The surface covered here is mostly greasy: a target strand with an open edge, flanked by helices that offer leucines, isoleucines, valines and aromatic rings, with a few charged and polar groups around them. It belongs to a group 1 glycosyl transferase from Thermophagus xiamenensis, a sequence that may be only one domain of the protein. Structures and outcomes alike were computed: verdicts rest on predicted interface scores, not on measured affinities.

Target sequence: MPNEKVLKLLKNSHVALLPTYADTYGYFVLEAQACGCPVISTDIRALPEINNNECGWIISVPKDKNGNGILKTAKDRKIFSTIIEKKLYSIVNEIILKPENILPKAEASIERIKKEHDPEKHANKLINIYVTSRK

Starting binder, a minibinder of 86 residues: DDDDDEAALQRYNDRILDVLASPFAKPIDDDDDDDDDDDDAKTYRPYGAIKISPESGGGTRVEGTKEGRTLSILFVQPDAAFFRNN

Computed backbone of the complex, before any changes:
């Protein structure tokens, strides 16, 4: 699917939610930040390197030695989902009570991208980050 | 193992949608008339100030309106086709 379709979805959104447990979706996070769309993500793998509570929201989850979410047993999955549900409920209620708090995070997201990449010229740099972060 | 994992993922996604919608919506039992049945034609349920819509290319948009303000959240499901496409 072309990145243009992704960008249109993000530009029509105030917040993006990425409750991932195994795949970082790092390129998506960078695209969302470039669109001024703060991301609610888990802290699996490398996500804490590009997302934090200044430019978005980060949910700490149980992780294995490789940084993936622990989902092997039904008990593991229940623990994981309970954490996500509780934290997400709290975050969404915070946003609804004070929606003006989205703007500073959106600005921090854009500023983070500007410090690392120019949004237009950094489409190629975002691709390079994706390529160099592969194993 | 096979389809059990897929069913578990679907339940996870459904619960997340419920959590995203809950701050905008009243309890579901306040209006149980004919328009709110759960048949397959109603994959989303606006609760006055809430609307849940699937997006092509993966993801689900949850939009809620409260006190004249609209909040739009793009939920990228963990198995979303969004990033598997070339």

In the starting model, the binder's strand 3 paired through its backbone with the target's H14, V15 and L17. The binder's helix 1 lay against the target's I84, E85, L88, Y89 and I96, and its helix 2 approached V6 and F28. This was the first working design.

## Trial 1: A8→L/L20→A/E55→S/S72→M

This mutant changed two helix 1 residues, A8 and L20, and two strand residues, E55 and S72. It scored far below the working design, which stayed as it was. Before the swaps, binder L20 packed against the target's L17 and L88, E55 lay on L9, and the S72 side chain hydrogen-bonded to the backbone of N12. The mutant had no reliable predicted pose, so its new contacts cannot be read. Trimming L20 probably cost greasy contact, and methionine cannot replace serine's hydroxyl, but the four swaps were never separated.

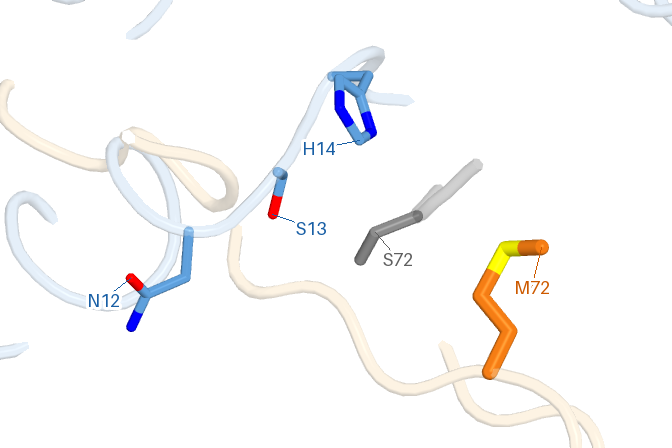
The S72→M swap laid onto the earlier design's pose, with the old side chain gray, the new one orange and the target's N12, S13 and H14 blue. Here and below, any dashes link polar atoms that lie close in one sampled model; some don't hold up in repeat predictions, and the text doesn't count them.

## Trial 2: D79→P

Binder residue D79 sits in the loop before helix 2. Its swap to proline was predicted to be neutral, and the working design was kept. D79 had only grazed the target's Y25. P79 packed against that ring, and its backbone hydrogen-bonded to Y21. Those extra contacts brought no predicted gain, and the model does not show why.

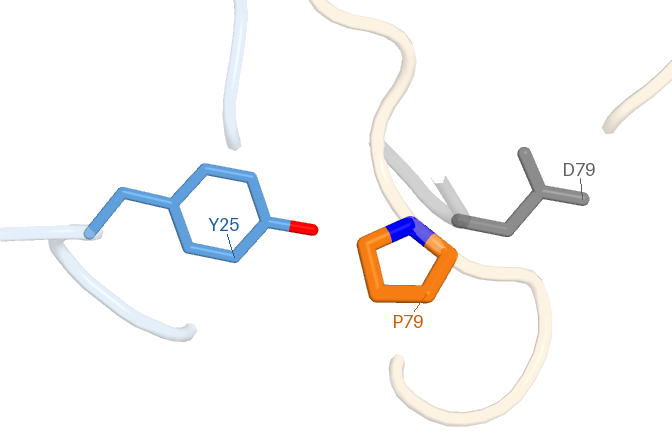
The D79→P swap beside the target's Y25.

## Trial 3: P23→V/S72→A/F82→E/N86→Q

Here the swaps fell in helix 1 (P23), strand 3 (S72), helix 2 (F82) and the C-terminal residue (N86). The predicted effect was positive, and all four were carried forward. V23 kept contact with the target's V92 and N93 and exchanged I96 for Y89. A72 lost the side-chain hydrogen bond to the N12 backbone but kept the strand pairing with H14 and V15. F82 had packed against V6 and F28, while E82 showed no lasting contact in this model. Q86 only brushed Y27. The pairing at position 72 evidently did not need the serine side chain, though the gain belongs to the group.

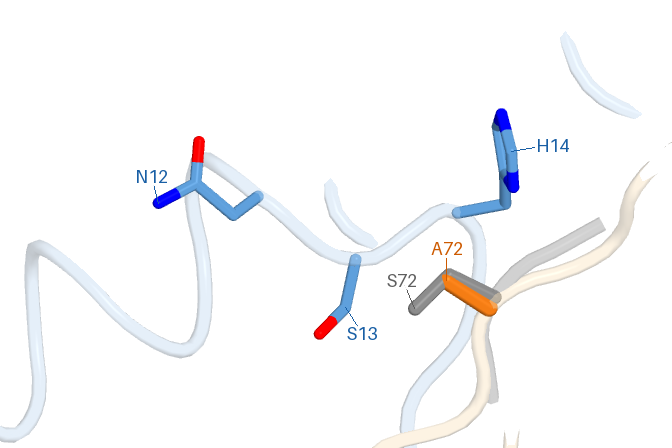
The S72→A swap beside the target's N12, S13 and H14.

## Trial 4: R69→K

Binder residue R69, on strand 3, was exchanged for the other long, positively charged side chain. The swap was computed to be neutral, so the arginine stayed. R69 had hydrogen-bonded to the target's I96 backbone and packed against P99; K69 bonded to the L97 backbone instead and kept P99. Either side chain could probably serve here because both are long and carry a positive charge.

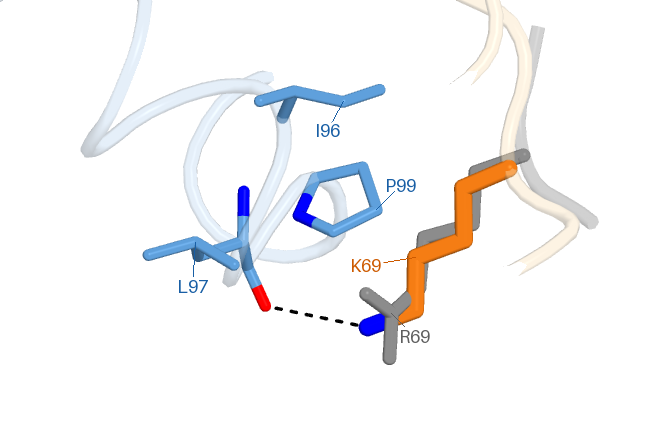
The R69→K swap beside the target's I96, L97 and P99.

## Trial 5: A8→L/G59→L

Two small binder residues, A8 on helix 1 and G59 on strand 2, both became leucine. This mutant scored above the working design and replaced it. A8 had already rested on the target's R77, and L8 did the same with a larger side chain. G59 had touched nothing on the target, whereas L59 came lightly against V6, L9 and F28. Added greasy surface near a greasy patch may account for the gain, but the pair was not split. A8→L had also been part of the mutant in trial 1, so that result cannot be pinned on it.

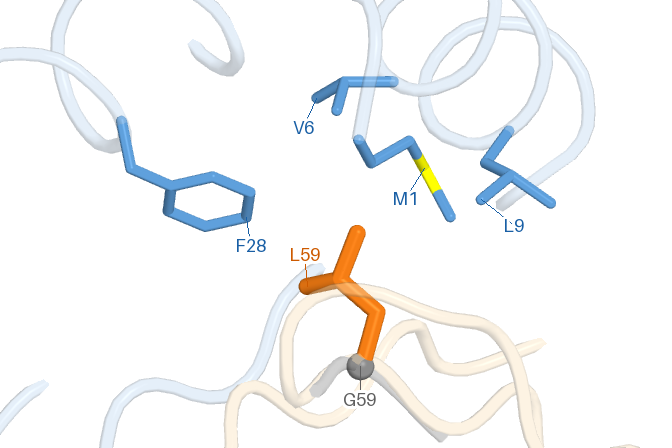
The G59→L swap beside the target's M1, V6, L9 and F28.

## Trial 6: V19→A/F75→D

V19 faces the target from helix 1 and F75 from strand 3. Swapping both was predicted to be strongly deleterious, and neither swap was kept. V19 had packed against the target's E85, L88 and Y89; A19 made only light contact with E85 and Y89. F75 had covered L17 and P19, and the pose shifted once aspartate took its place. D75 then paired with L17 through its backbone and lay near L18 and F28, while binder R61 lost its hold on N12. A charged side chain probably suits this greasy surface poorly, but the loss of V19 may have contributed.

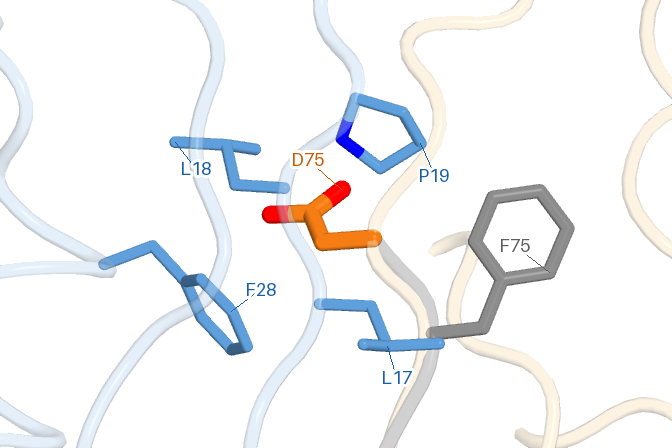
The F75→D swap beside the target's L17, L18, P19 and F28.

## Trial 7: L20→Y/S56→L/F75→R/E82→Y

This mutant altered helix 1 (L20), strand 1 (S56), strand 3 (F75) and helix 2 (E82). It was computed to be highly unfavorable, and the working design remained in place. There, L20 packed against the target's L88 and V92, F75 against L17 and P19, and S56 touched nothing. E82 now hydrogen-bonded to T20 and to the backbone of Y21 and A22. No trustworthy pose emerged for the mutant, so the fate of these contacts is unknown. Putting a charge at position 75 is one plausible cause among several.

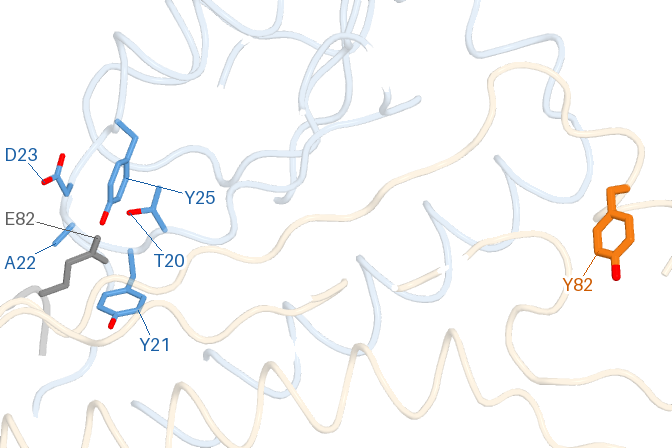
The E82→Y swap laid onto the earlier design's pose, with the target's T20, Y21, A22, D23 and Y25.

## Trial 8: I16→T

I16 lies on the target-facing side of the binder's helix 1. Replacing it with threonine, alone, scored below the working design, and the isoleucine was retained. I16 had packed against the target's P19; T16 only skimmed L17 and L88. Binder L20 picked up L17, while I73 let go of V15. Threonine is smaller and more polar, which probably makes it a weaker partner for these greasy residues.

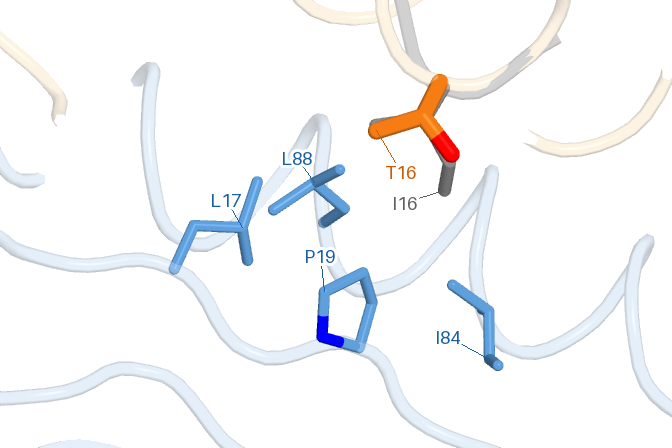
The I16→T swap beside the target's L17, P19, I84 and L88.

## Trial 9: R15→N

Binder residue R15, on helix 1, formed a salt bridge with the target's E85. Its swap to asparagine was predicted to be neutral and was not carried forward. N15 gave up the positive charge but hydrogen-bonded to E85. A polar partner for the glutamate may therefore be enough at this position, with or without a full charge.

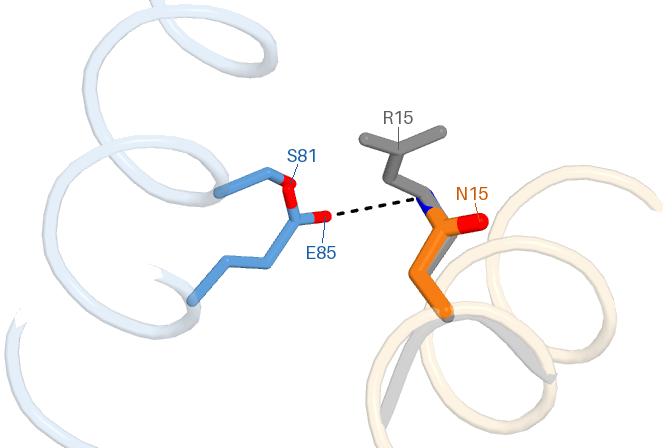
The R15→N swap beside the target's S81 and E85.

## Trial 10: Q86→D

The swap at the binder's last residue, Q86, left the predicted score about level, and the glutamine stayed. Q86 had grazed the target's L71 and K72; D86 reached nothing steadily. Nearby, binder F83 gained contact with V6. With so little contact at stake, a flat result is unsurprising.

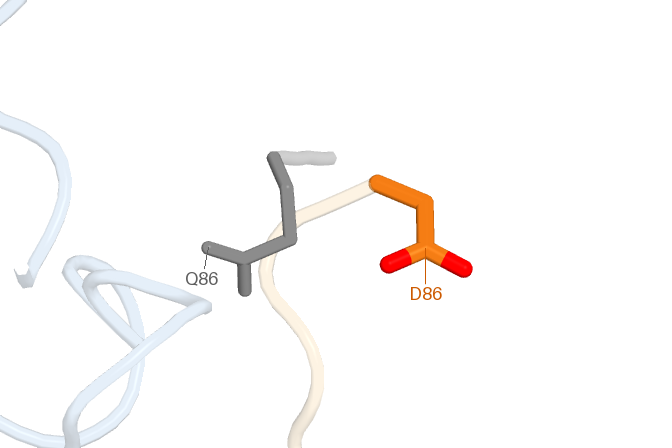
The Q86→D swap, with the old binder laid onto the new pose and no target residue close enough to be drawn.

## Trial 11: I16→V/F24→L/G57→H/R61→Y

Helix 1 changed at I16 and F24, a loop at G57, and strand 2 at R61. The predicted effect was negative, and none of the swaps was adopted. V16 lost the packing on the target's P19 and made only light contact with L17, I84 and L88. L24 kept I96 but gave up V92, and residue 57 touched nothing before or after. Y61 held the N12 backbone but lost the hydrogen bond to S13. Elsewhere, binder R69 lost its contacts with I96 and P99. Less greasy bulk on helix 1 may have hurt, though no single swap can be blamed.

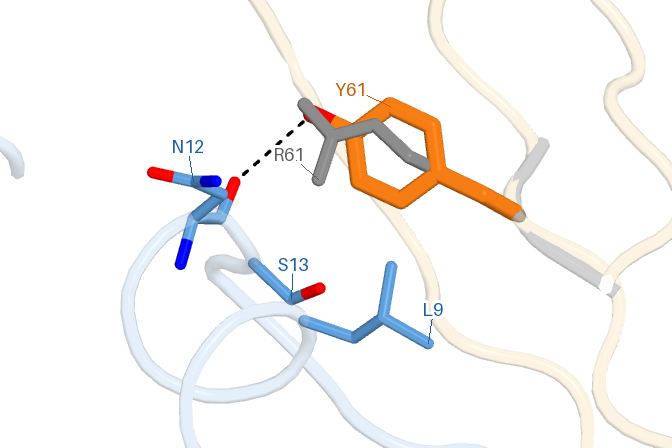
The R61→Y swap beside the target's L9, N12 and S13.

## Trial 12: F83→W

Binder residue F83, on helix 2, was exchanged for a larger aromatic. The swap was computed to be neutral, and phenylalanine remained. Both side chains packed against the target's Y21, so one aromatic probably stood in for the other.

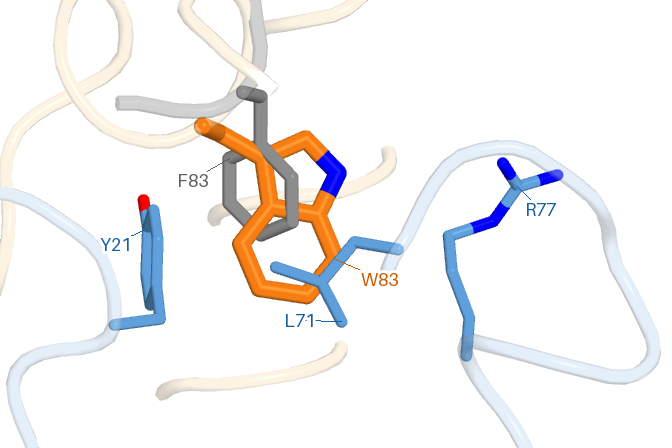
The F83→W swap beside the target's Y21, L71 and R77.

## Trial 13: L9→A

On the binder's helix 1, L9 was cut back to alanine. The swap was predicted to be beneficial and entered the working design. L9 had only grazed the target's Y21, and A9 touched nothing. Little contact was given up, but the contacts do not explain why the score rose.

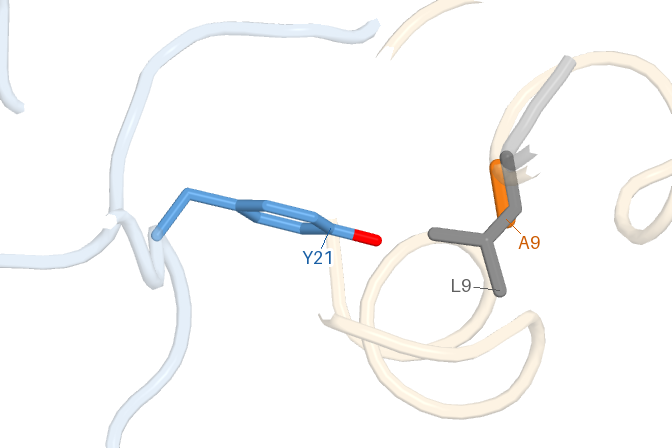
The L9→A swap beside the target's Y21.

## Trial 14: Y12→F/R15→K/S56→N/Q77→N

Two of these swaps fell on helix 1 (Y12 and R15), one on strand 1 (S56) and one in a loop (Q77). Together they scored below the working design, which was left unchanged. F12 lost the hydrogen bond that Y12 had made to the target's P19 backbone, though it packed against Y21, F80, S81 and I84. K15 preserved the salt bridge with E85. Residues 56 and 77 had touched the target only lightly. Binder E82 also lost its bonds to the Y21 and A22 backbone. The missing tyrosine hydroxyl is a likely contributor, not a proven one.

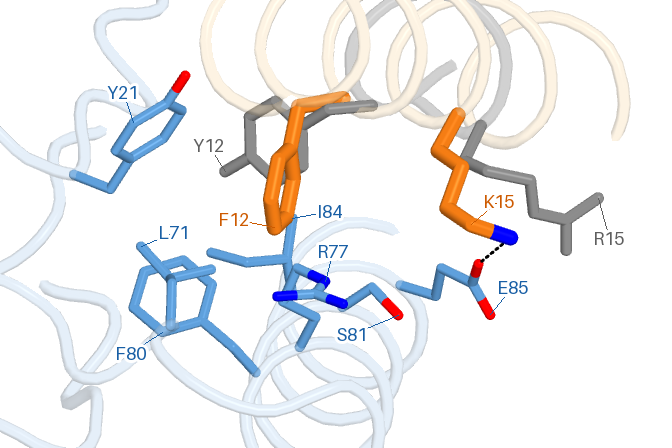
The Y12→F and R15→K swaps beside the target's Y21, L71, R77, F80, S81, I84 and E85.

## Trial 15: S22→A

S22, on the binder's helix 1, became alanine with a neutral predicted effect, and the serine was kept. Both residues made the same light contact with the target's Y89. Neighboring helix 1 contacts rearranged a little, with no net change in the prediction.

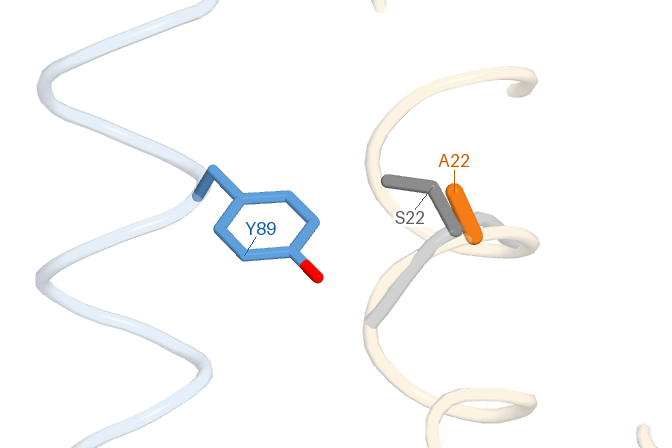
The S22→A swap beside the target's Y89.

## Trial 16: K66→R/F75→M

This mutant paired a strand 2 swap, K66→R, with a strand 3 swap, F75→M. It scored level with the working design, and neither swap was taken up. R66 stayed against the target's I96 and added a hydrogen bond to N93. M75 kept L17 but lost P19. Both swaps preserved the character of the side chain, positive at 66 and greasy at 75, which may be why little changed.

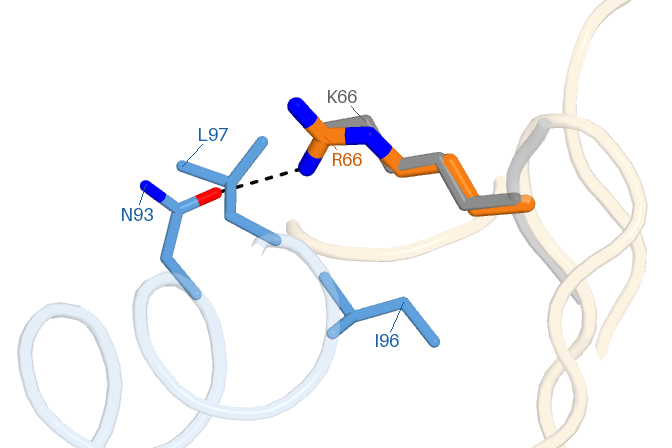
The K66→R swap beside the target's N93, I96 and L97.

## The final design

The best design overall was the one from trial 13, predicted to be far better than the start. It carried A8→L, L9→A, P23→V, G59→L, S72→A, F82→E and N86→Q.

Final binder: DDDDDEALAQRYNDRILDVLASVFAKPIDDDDDDDDDDDDAKTYRPYGAIKISPESGGLTRVEGTKEGRTLAILFVQPDAAEFRNQ

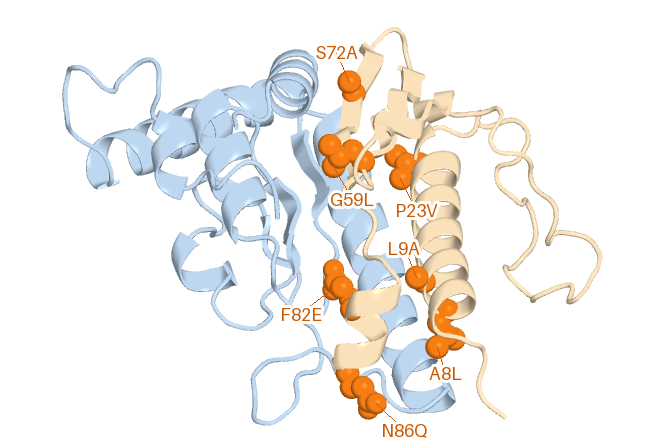
The whole final complex, with the target pale blue, the binder pale orange and the side chains that differ from the start shown as orange spheres.

## What this target wants from a binder

The predictions favor a binder strand that pairs through its backbone with the target's H14, V15 and L17, as strand 3 did from residues 72, 74 and 76. Alanine was enough at 72. Position 75, over L17 and P19, appears to want a greasy side chain: methionine was tolerated beside K66→R, while both mutants with a charge there fell far behind, each with other swaps aboard.

Helix 1 should present greasy bulk to the target's L17, P19, I84 and L88. Isoleucine at 16 has the clearest support, since threonine alone was worse. Keeping V19, L20 and F24 is sensible but less certain, because their replacements were tested only in groups. Leucine at 8 and 59 came with a joint gain, yet at 9 alanine was better, so greasy bulk did not help everywhere.

Polar groups suit the rim. Position 15 needs a partner for E85, and asparagine matched arginine. Position 69 accepts arginine or lysine near I96, L97 and P99. Y12, R61 and E82 make hydrogen bonds worth keeping, although the evidence comes from grouped swaps. Position 83 accepts phenylalanine or tryptophan against Y21, while 22, 79 and 86 are tolerant. Above all, the predictions advise against charge at 75 and against trimming or adding polarity at 16.